# Fitting a minibinder to an ArsR family regulator

The target is an ArsR family transcriptional regulator from Eubacterium: MITDILKTLSDPTRLRILNLLSHGEMCVCELEYLLGIKQSNLSKHLGILDRNHFIRRNRVNKFVFCQINEEGLHQYDFPGEILSLIQYEEPFCTDEQKYRDYQASPLTCDCLPILLLEDRLKEKRG

The starting binder has 63 residues: GYDEALELIDEYKENPEKGSALSYAIDILDFFIDEDFETEEEEEKALDFISSALQRIKEIKNQ

Folding the sequences together gives this model.
């Protein structure tokens, strides 16, 4: 039903995920790092996007990679329209800068699980 | 629905710096997430309106 599609895209976090994936496939750890959200929250959003056919997930070795499902994204006109409309707005501008900084850094999927674990321990201790 | 979305577009036109294109786009979608679309014609009409509304937001933003 189109209301499921509308509800899926009326969420800033899911729009941020789709915008980041417009650069190409990313592993779940990269998305968690770039978005700065909890792993359980990210997993929920990825599940919703996958169920509604906006993304695909593939395991490569120990990593899960996400990519846009072009067929689902283009089933209707408005998803691409909203992504085009917001791409120069906050928080997408900050996301883009963090992505560019990440690309310029030595960080890779291999090191992100440890880095993310350390960040979570700091947040819990408060 | 349609009336709330039209009011929102008018509000954005009068004060484009009050909010963001993101917040207006999400609010437009939100006005339709609780609609009970019983026919394909109702769905198509709503989708056409949403696309037009997003284009209108884009036009206002680019002024």

The site is largely helical. The target offers a hydrophobic surface that includes Ile2, Leu6, Leu9, Phe78, Ile82 and Leu85, with polar Thr3, Ser10, Glu81 and Glu89 alongside. The binder meets it with helices 2, 3 and 4. Below, residues numbered 21 to 61 are the binder's, and all others are the target's.

All structures and binding effects here are computed, not measured. Each mutant is built on the best design so far, called the current lead, and its changes are kept only if it takes over.

## Along the binding face

Binder Phe32 grazes target Thr3 and Leu6, and Glu43 rests against Ile2. How does F32G/E43I bind compared with the starting design?

It is predicted to bind far more weakly. Both positions keep their partners, so contacts do not explain the drop. Glycine may destabilize helix 2, but its effect is not isolated.

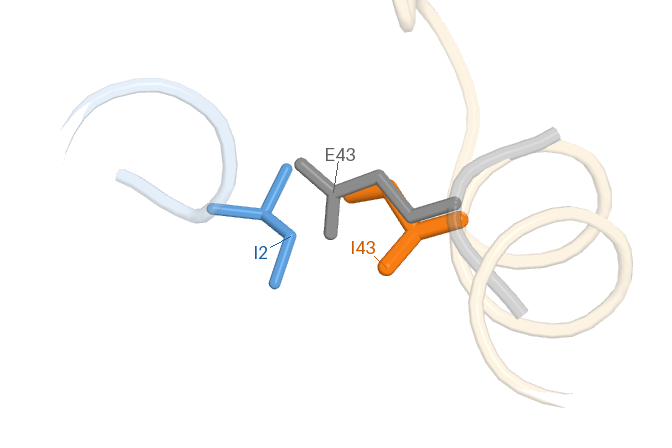
E43I beside target Ile2, with the old side chain gray, the new one orange and the target blue. Here and below, any dashes link polar atoms that lie close in one sampled model; the description keeps to bonds found in a majority of the models.

Ile33 lies against target Leu6 and Lys7, and Phe37 covers Ile2 and Thr3. Should we worry about I33Q/F37T?

Yes, predicted binding worsens sharply. Gln33 keeps both partners and adds a hydrogen bond to Ser10, but Thr37 only brushes Ile2. The new bond probably cannot repay the lost hydrophobic burial.

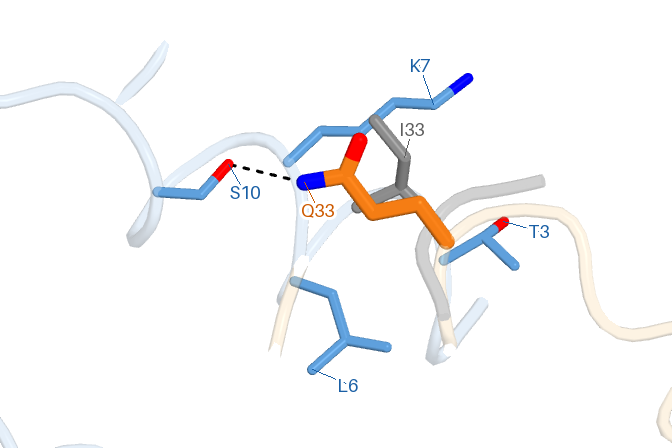
I33Q with target Thr3, Leu6, Lys7 and Ser10.

Ala25 touches target Ile82, and Ile57 touches Leu85. Would A25Q/I57R make the binder better?

Probably not; the prediction is far worse, and the mutant cannot be reliably placed on the target. Long polar side chains may fit poorly against these hydrophobic partners.

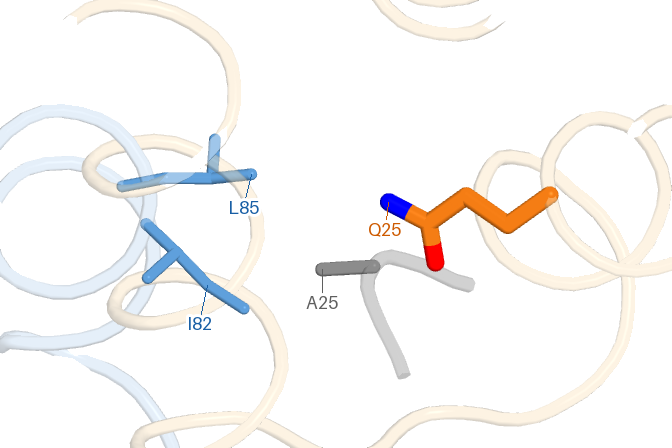
A25Q laid onto the earlier design's pose, near target Ile82 and Leu85.

## Helix 2 and its neighbors

Ala21 meets target Leu85, Ala25 meets Ile82, and Ser23 has no consistent partner. How does A21L/S23D/A25T compare with the current lead?

It is predicted to bind more tightly and becomes the lead. Leu21 reaches both Leu85 and Glu89, Thr25 stays on Ile82, and Asp23 has no steady contact. The added bulk may fill the interface better, although Ile26, Leu54 and Ile57 lose contacts and no single change can be credited.

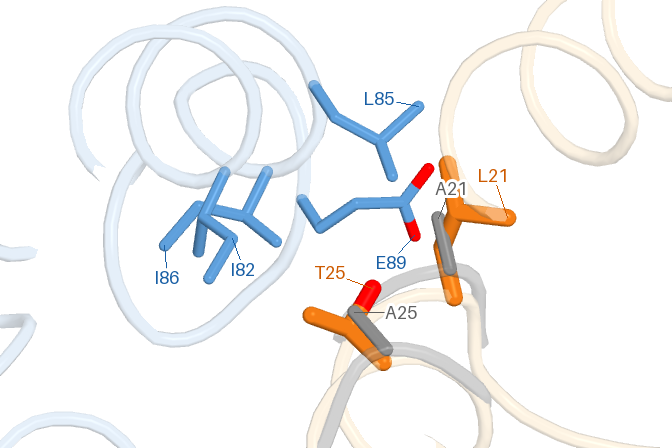
A21L/A25T with target Ile82, Leu85, Ile86 and Glu89.

Phe32 still only skims target Thr3 and Leu6. Is F32Y a risk to binding?

Yes, binding is predicted to be much weaker. Tyr32 makes the same faint contacts, which leaves the result unexplained. Since the glycine mutant also fares badly, phenylalanine may support the binder's own fold.

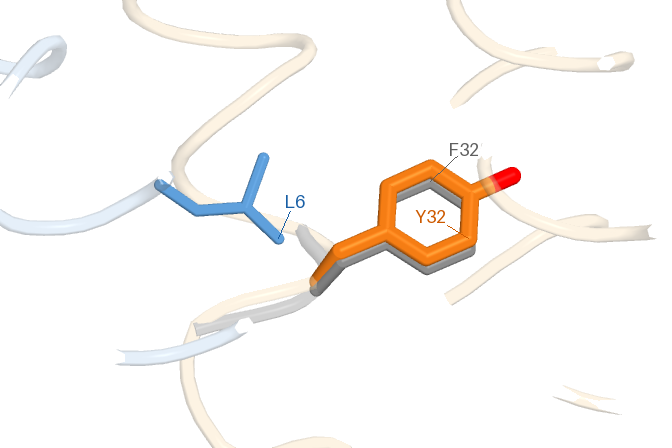
F32Y beside target Leu6.

Thr25 sits against target Ile82. Would T25D improve the binder?

Probably not; it is modelled as far worse, with no dependable bound arrangement. Burying a charge against isoleucine is likely costly, whereas alanine and threonine are both small and neutral.

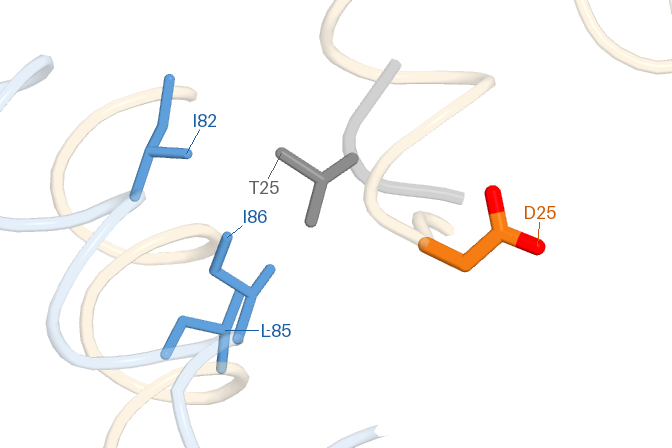
T25D laid onto the earlier design's pose, near target Ile82, Leu85 and Ile86.

Leu21 contacts target Leu85 and Glu89, while Ser51 hydrogen bonds to Glu81. How does L21K/S51V bind relative to the current lead?

It is expected to bind more weakly. Lys21 keeps both partners without forming a salt bridge, and Val51 leans on Asp77 and Phe78. Losing the serine's bond may outweigh new contacts farther along helix 4.

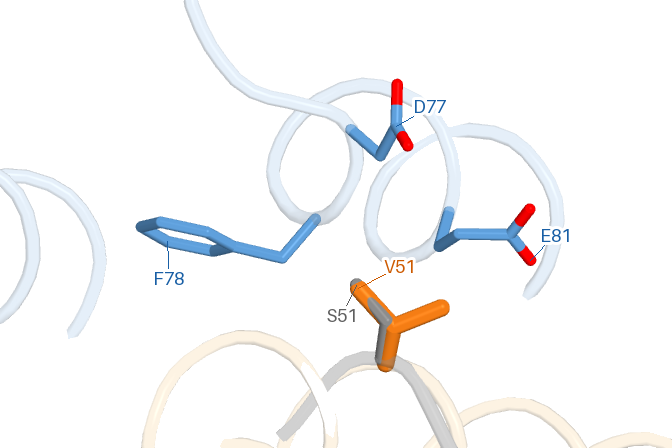
S51V with target Asp77, Phe78 and Glu81.

Leu21 touches target Leu85 and Glu89, Thr25 touches Ile82, and Gln55 has no regular partner. Should L21A/T25A/Q55K concern us?

Yes, predicted binding weakens. Lys55 forms a salt bridge with Glu81, and Ala21 and Leu22 make backbone hydrogen bonds to Glu89. However, Ala25 leaves Ile82 and merely grazes Leu85, while Ser51 loses its bond to Glu81. Those losses may dominate.

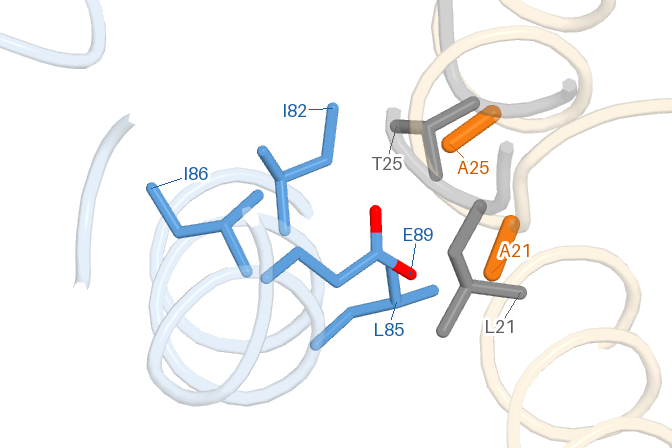
L21A/T25A with target Ile82, Leu85, Ile86 and Glu89.

Leu29 nestles against target Leu9, Ser10 and Ile82, and Leu21 against Leu85 and Glu89. Would L21Q/L29M help?

Probably not; the prediction is worse. The old partners remain, Met29 adds Leu6, and the backbone at Gln21 and Leu22 bonds to Glu89. These gains do not explain the decline, though ordering two flexible side chains could carry a cost.

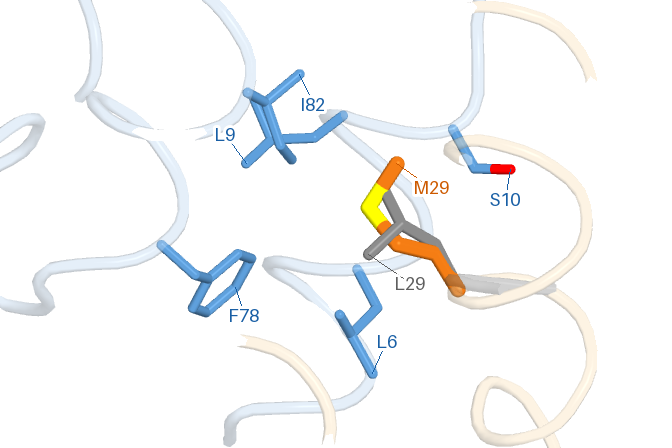
L29M with target Leu6, Leu9, Ser10, Phe78 and Ile82.

## Around the target's N-terminus

Phe37 covers target Ile2 and Thr3. How does F37V compare with the current lead?

Its computed binding is weaker. Val37 reaches only Ile2, and Ile50 loses Leu6, although Glu43 gains a hydrogen bond to Tyr76. Valine is probably too short to replace the ring.

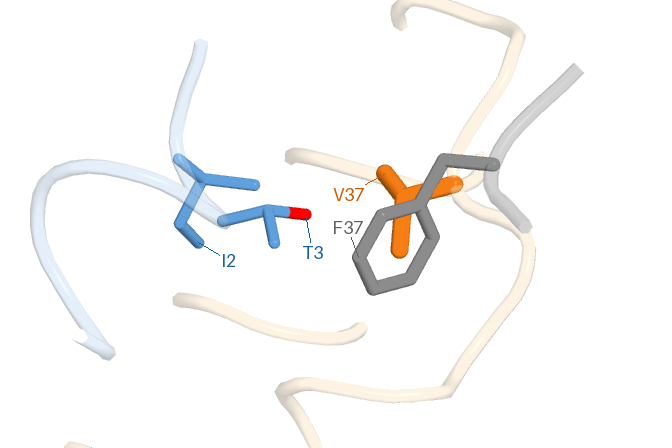
F37V with target Ile2 and Thr3.

Leu47 sits among target Ile2, Tyr76 and Phe78, and Ser51 bonds to Glu81. Could L47F/S51G damage binding?

Yes, a large loss is predicted. Phe47 keeps the same neighbors, while Gly51 loses the hydrogen bond and hardly reaches Phe78 or Glu81. Leu21 gains a backbone bond to Glu89. Crowding by the ring, the missing hydroxyl or a looser helix could each contribute to the loss.

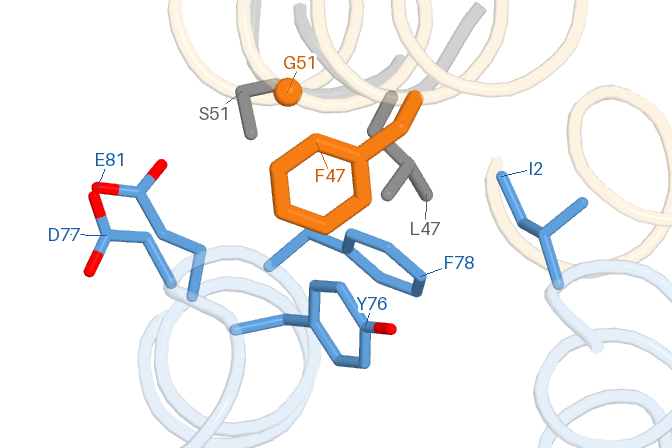
L47F/S51G with target Ile2, Tyr76, Asp77, Phe78 and Glu81.

Glu43, early in helix 4, rests on target Ile2. Would E43P make the binder better?

Probably, yes; predicted binding improves, and this mutant becomes the lead. Pro43 stays on Ile2. Phe37 leaves Ile2 and Thr3, while Asp36 and Thr39 pick up Thr3 and Leu22 gains Pro12. Proline is often tolerated at the start of a helix, and here it may reposition the preceding segment.

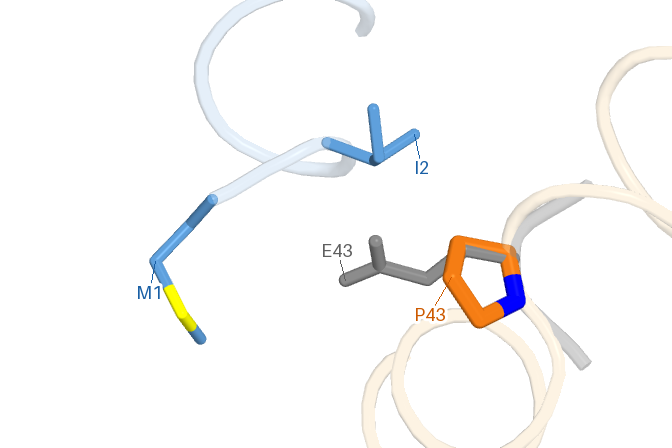
E43P with target Met1 and Ile2.

Thr39, in helix 3, now touches target Thr3. How does T39E bind compared with the new lead?

It is predicted to bind far more weakly. Glu39 finds no lasting partner, Asp36 loses Thr3, and Glu40 loses both its Met1 contact and its hydrogen bond to the Ile2 backbone. Threonine may hold this whole segment in place.

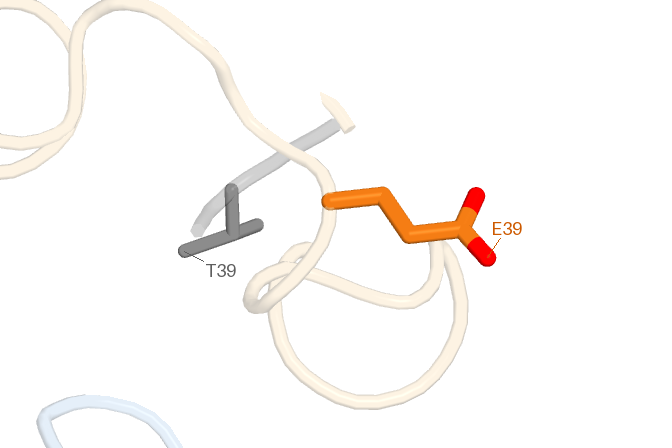
T39E, with the old binder laid onto the new pose and no target residue close enough to draw.

## The polar rim and the hydrophobic center

Leu21 lies against target Leu85 and Glu89, while Gln55 makes no steady contact. Should we worry about L21G/Q55K?

No, binding is predicted to strengthen, and both changes join the lead. Gly21 and Leu22 make backbone hydrogen bonds to Glu89, Lys55 forms a salt bridge with Glu81, and Lys58 bonds to Ser84. Leu29 trades Ile82 for Phe78. Unlike the earlier Lys55 mutant, this one retains Thr25 and the Ser51 bond, which may let the new polar contacts pay off.

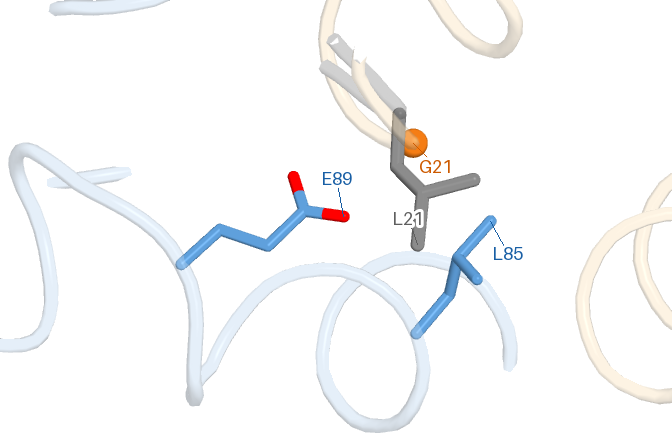
L21G with target Leu85 and Glu89.

Thr39 contacts target Thr3, and Leu47 contacts Ile2, Tyr76 and Phe78. Would T39A/L47M be an improvement?

Probably not; it is computed to be far worse. Met47 keeps its neighbors, but Ala39 leaves Thr3 and only brushes Ile2. This fits an anchoring role for threonine, though methionine may share the blame.

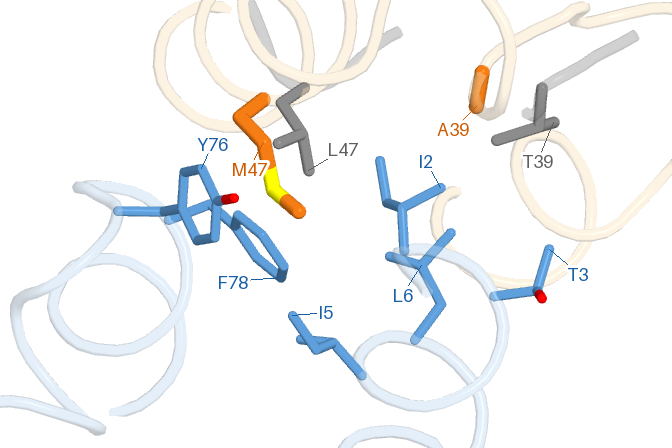
T39A/L47M with target Ile2, Thr3, Ile5, Leu6, Tyr76 and Phe78.

Lys58, in helix 4, bonds to target Ser84 and lies along Leu85. How does K58F compare with the current lead?

Much weaker binding is predicted. Phe58 touches Leu85, Ile86 and Glu89 but loses the Ser84 bond. Leu22 loses its bond to Glu89, and distant Thr39 and Glu40 lose contacts while Ile26 and Leu29 gain some, suggesting that the ring shifts the whole binder.

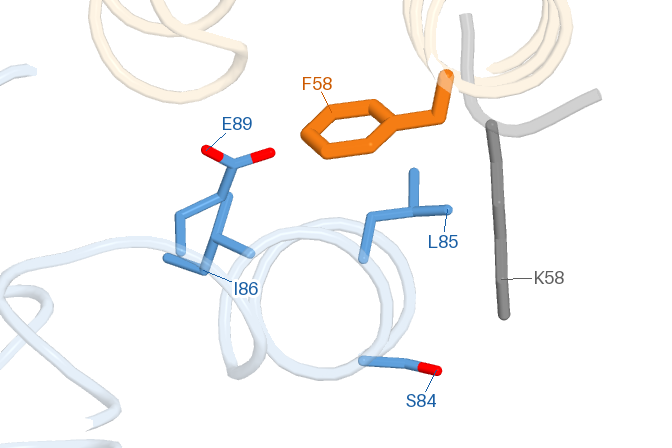
K58F with target Ser84, Leu85, Ile86 and Glu89.

Glu40 lies against target Met1, Ile2 and Thr3, hydrogen bonding to the backbone of the latter two and to the Thr3 side chain. Is E40Q cause for concern?

Yes, binding is expected to worsen. Gln40 only skims those residues, Thr39 slips from Thr3 to Ile2, and the Lys55 salt bridge disappears. A carboxylate probably caps the start of the target's helix better than a neutral amide does.

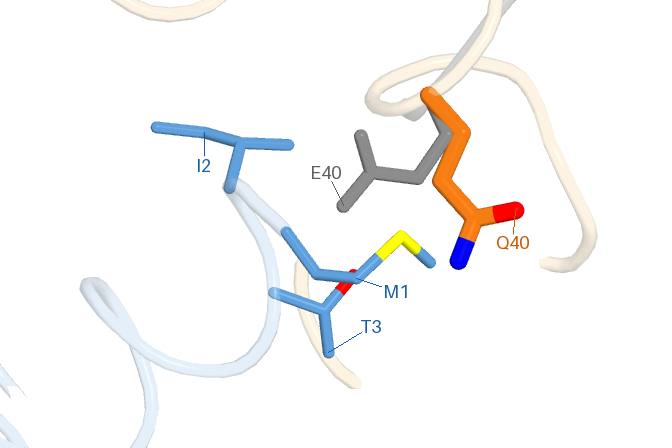
E40Q with target Met1, Ile2 and Thr3.

Asp36 touches target Thr3, and Leu54 presses against Phe78, Glu81 and Ile82. Would D36T/L54H make the binder better?

Probably not; the prediction is far worse and gives no trustworthy placement. A polar ring may suit the mostly hydrophobic surroundings of position 54 poorly, though the two changes cannot be separated.

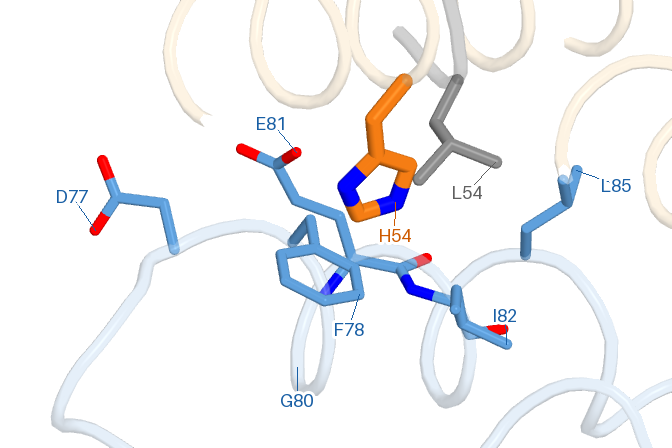
L54H laid onto the earlier design's pose, near target Phe78, Glu81, Ile82 and Leu85.

Leu29 meets target Leu9, Ser10 and Phe78, Ile50 meets Leu6 and Phe78, and Lys58 meets Ser84 and Leu85. How does L29F/I50V/K58R bind relative to the current lead?

It is predicted to bind far more weakly. Phe29 adds Leu6 and Ile82, while Val50 loses Leu6. Arg58 keeps its partners and takes over the Glu81 salt bridge from Lys55, and Asp30 loses its hydrogen bond to Ser10. The larger side chains may displace useful interactions.

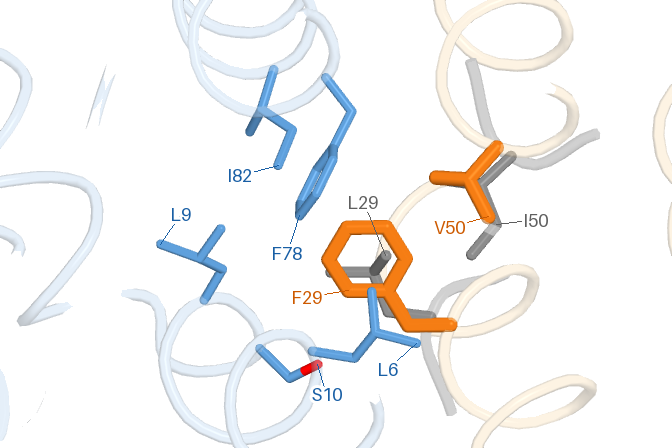
L29F/I50V with target Leu6, Leu9, Ser10, Phe78 and Ile82.

## The whole interface

The best design carries A21G/S23D/A25T/E43P/Q55K and is predicted to bind far better than the start: GYDEALELIDEYKENPEKGSGLDYTIDILDFFIDEDFETEEEPEKALDFISSALKRIKEIKNQ

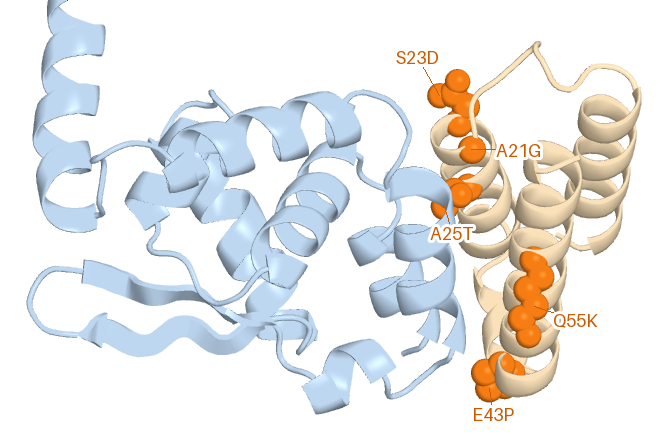
The final complex, with the target pale blue, the binder pale orange and side chains that differ from the start as orange spheres.

The predictions favor an aliphatic center: binder Leu29, Ile33, Leu47, Ile50 and Leu54 over target Ile2, Leu6, Leu9 and Phe78, with small, neutral Thr25 on Ile82. At the target's N-terminus, single changes give the clearest evidence, supporting Thr39 against Thr3, negatively charged Glu40 at the exposed backbone and Pro43 on Ile2.

Around the rim, they favor polar partners: binder Asp30 for target Ser10, Ser51 and Lys55 for Glu81, Lys58 for Ser84, and both Lys61 and the backbone of Gly21 and Leu22 for Glu89. Much of this picture rests on combined changes or modelled contacts alone.

They disfavor aspartate at binder position 25, an aromatic ring at 58, replacing Phe32 and shrinking Phe37, although that last change was tried only before Pro43 arrived. Mutants with bulkier or more polar central residues also fare poorly in the predictions, even when they gain contacts.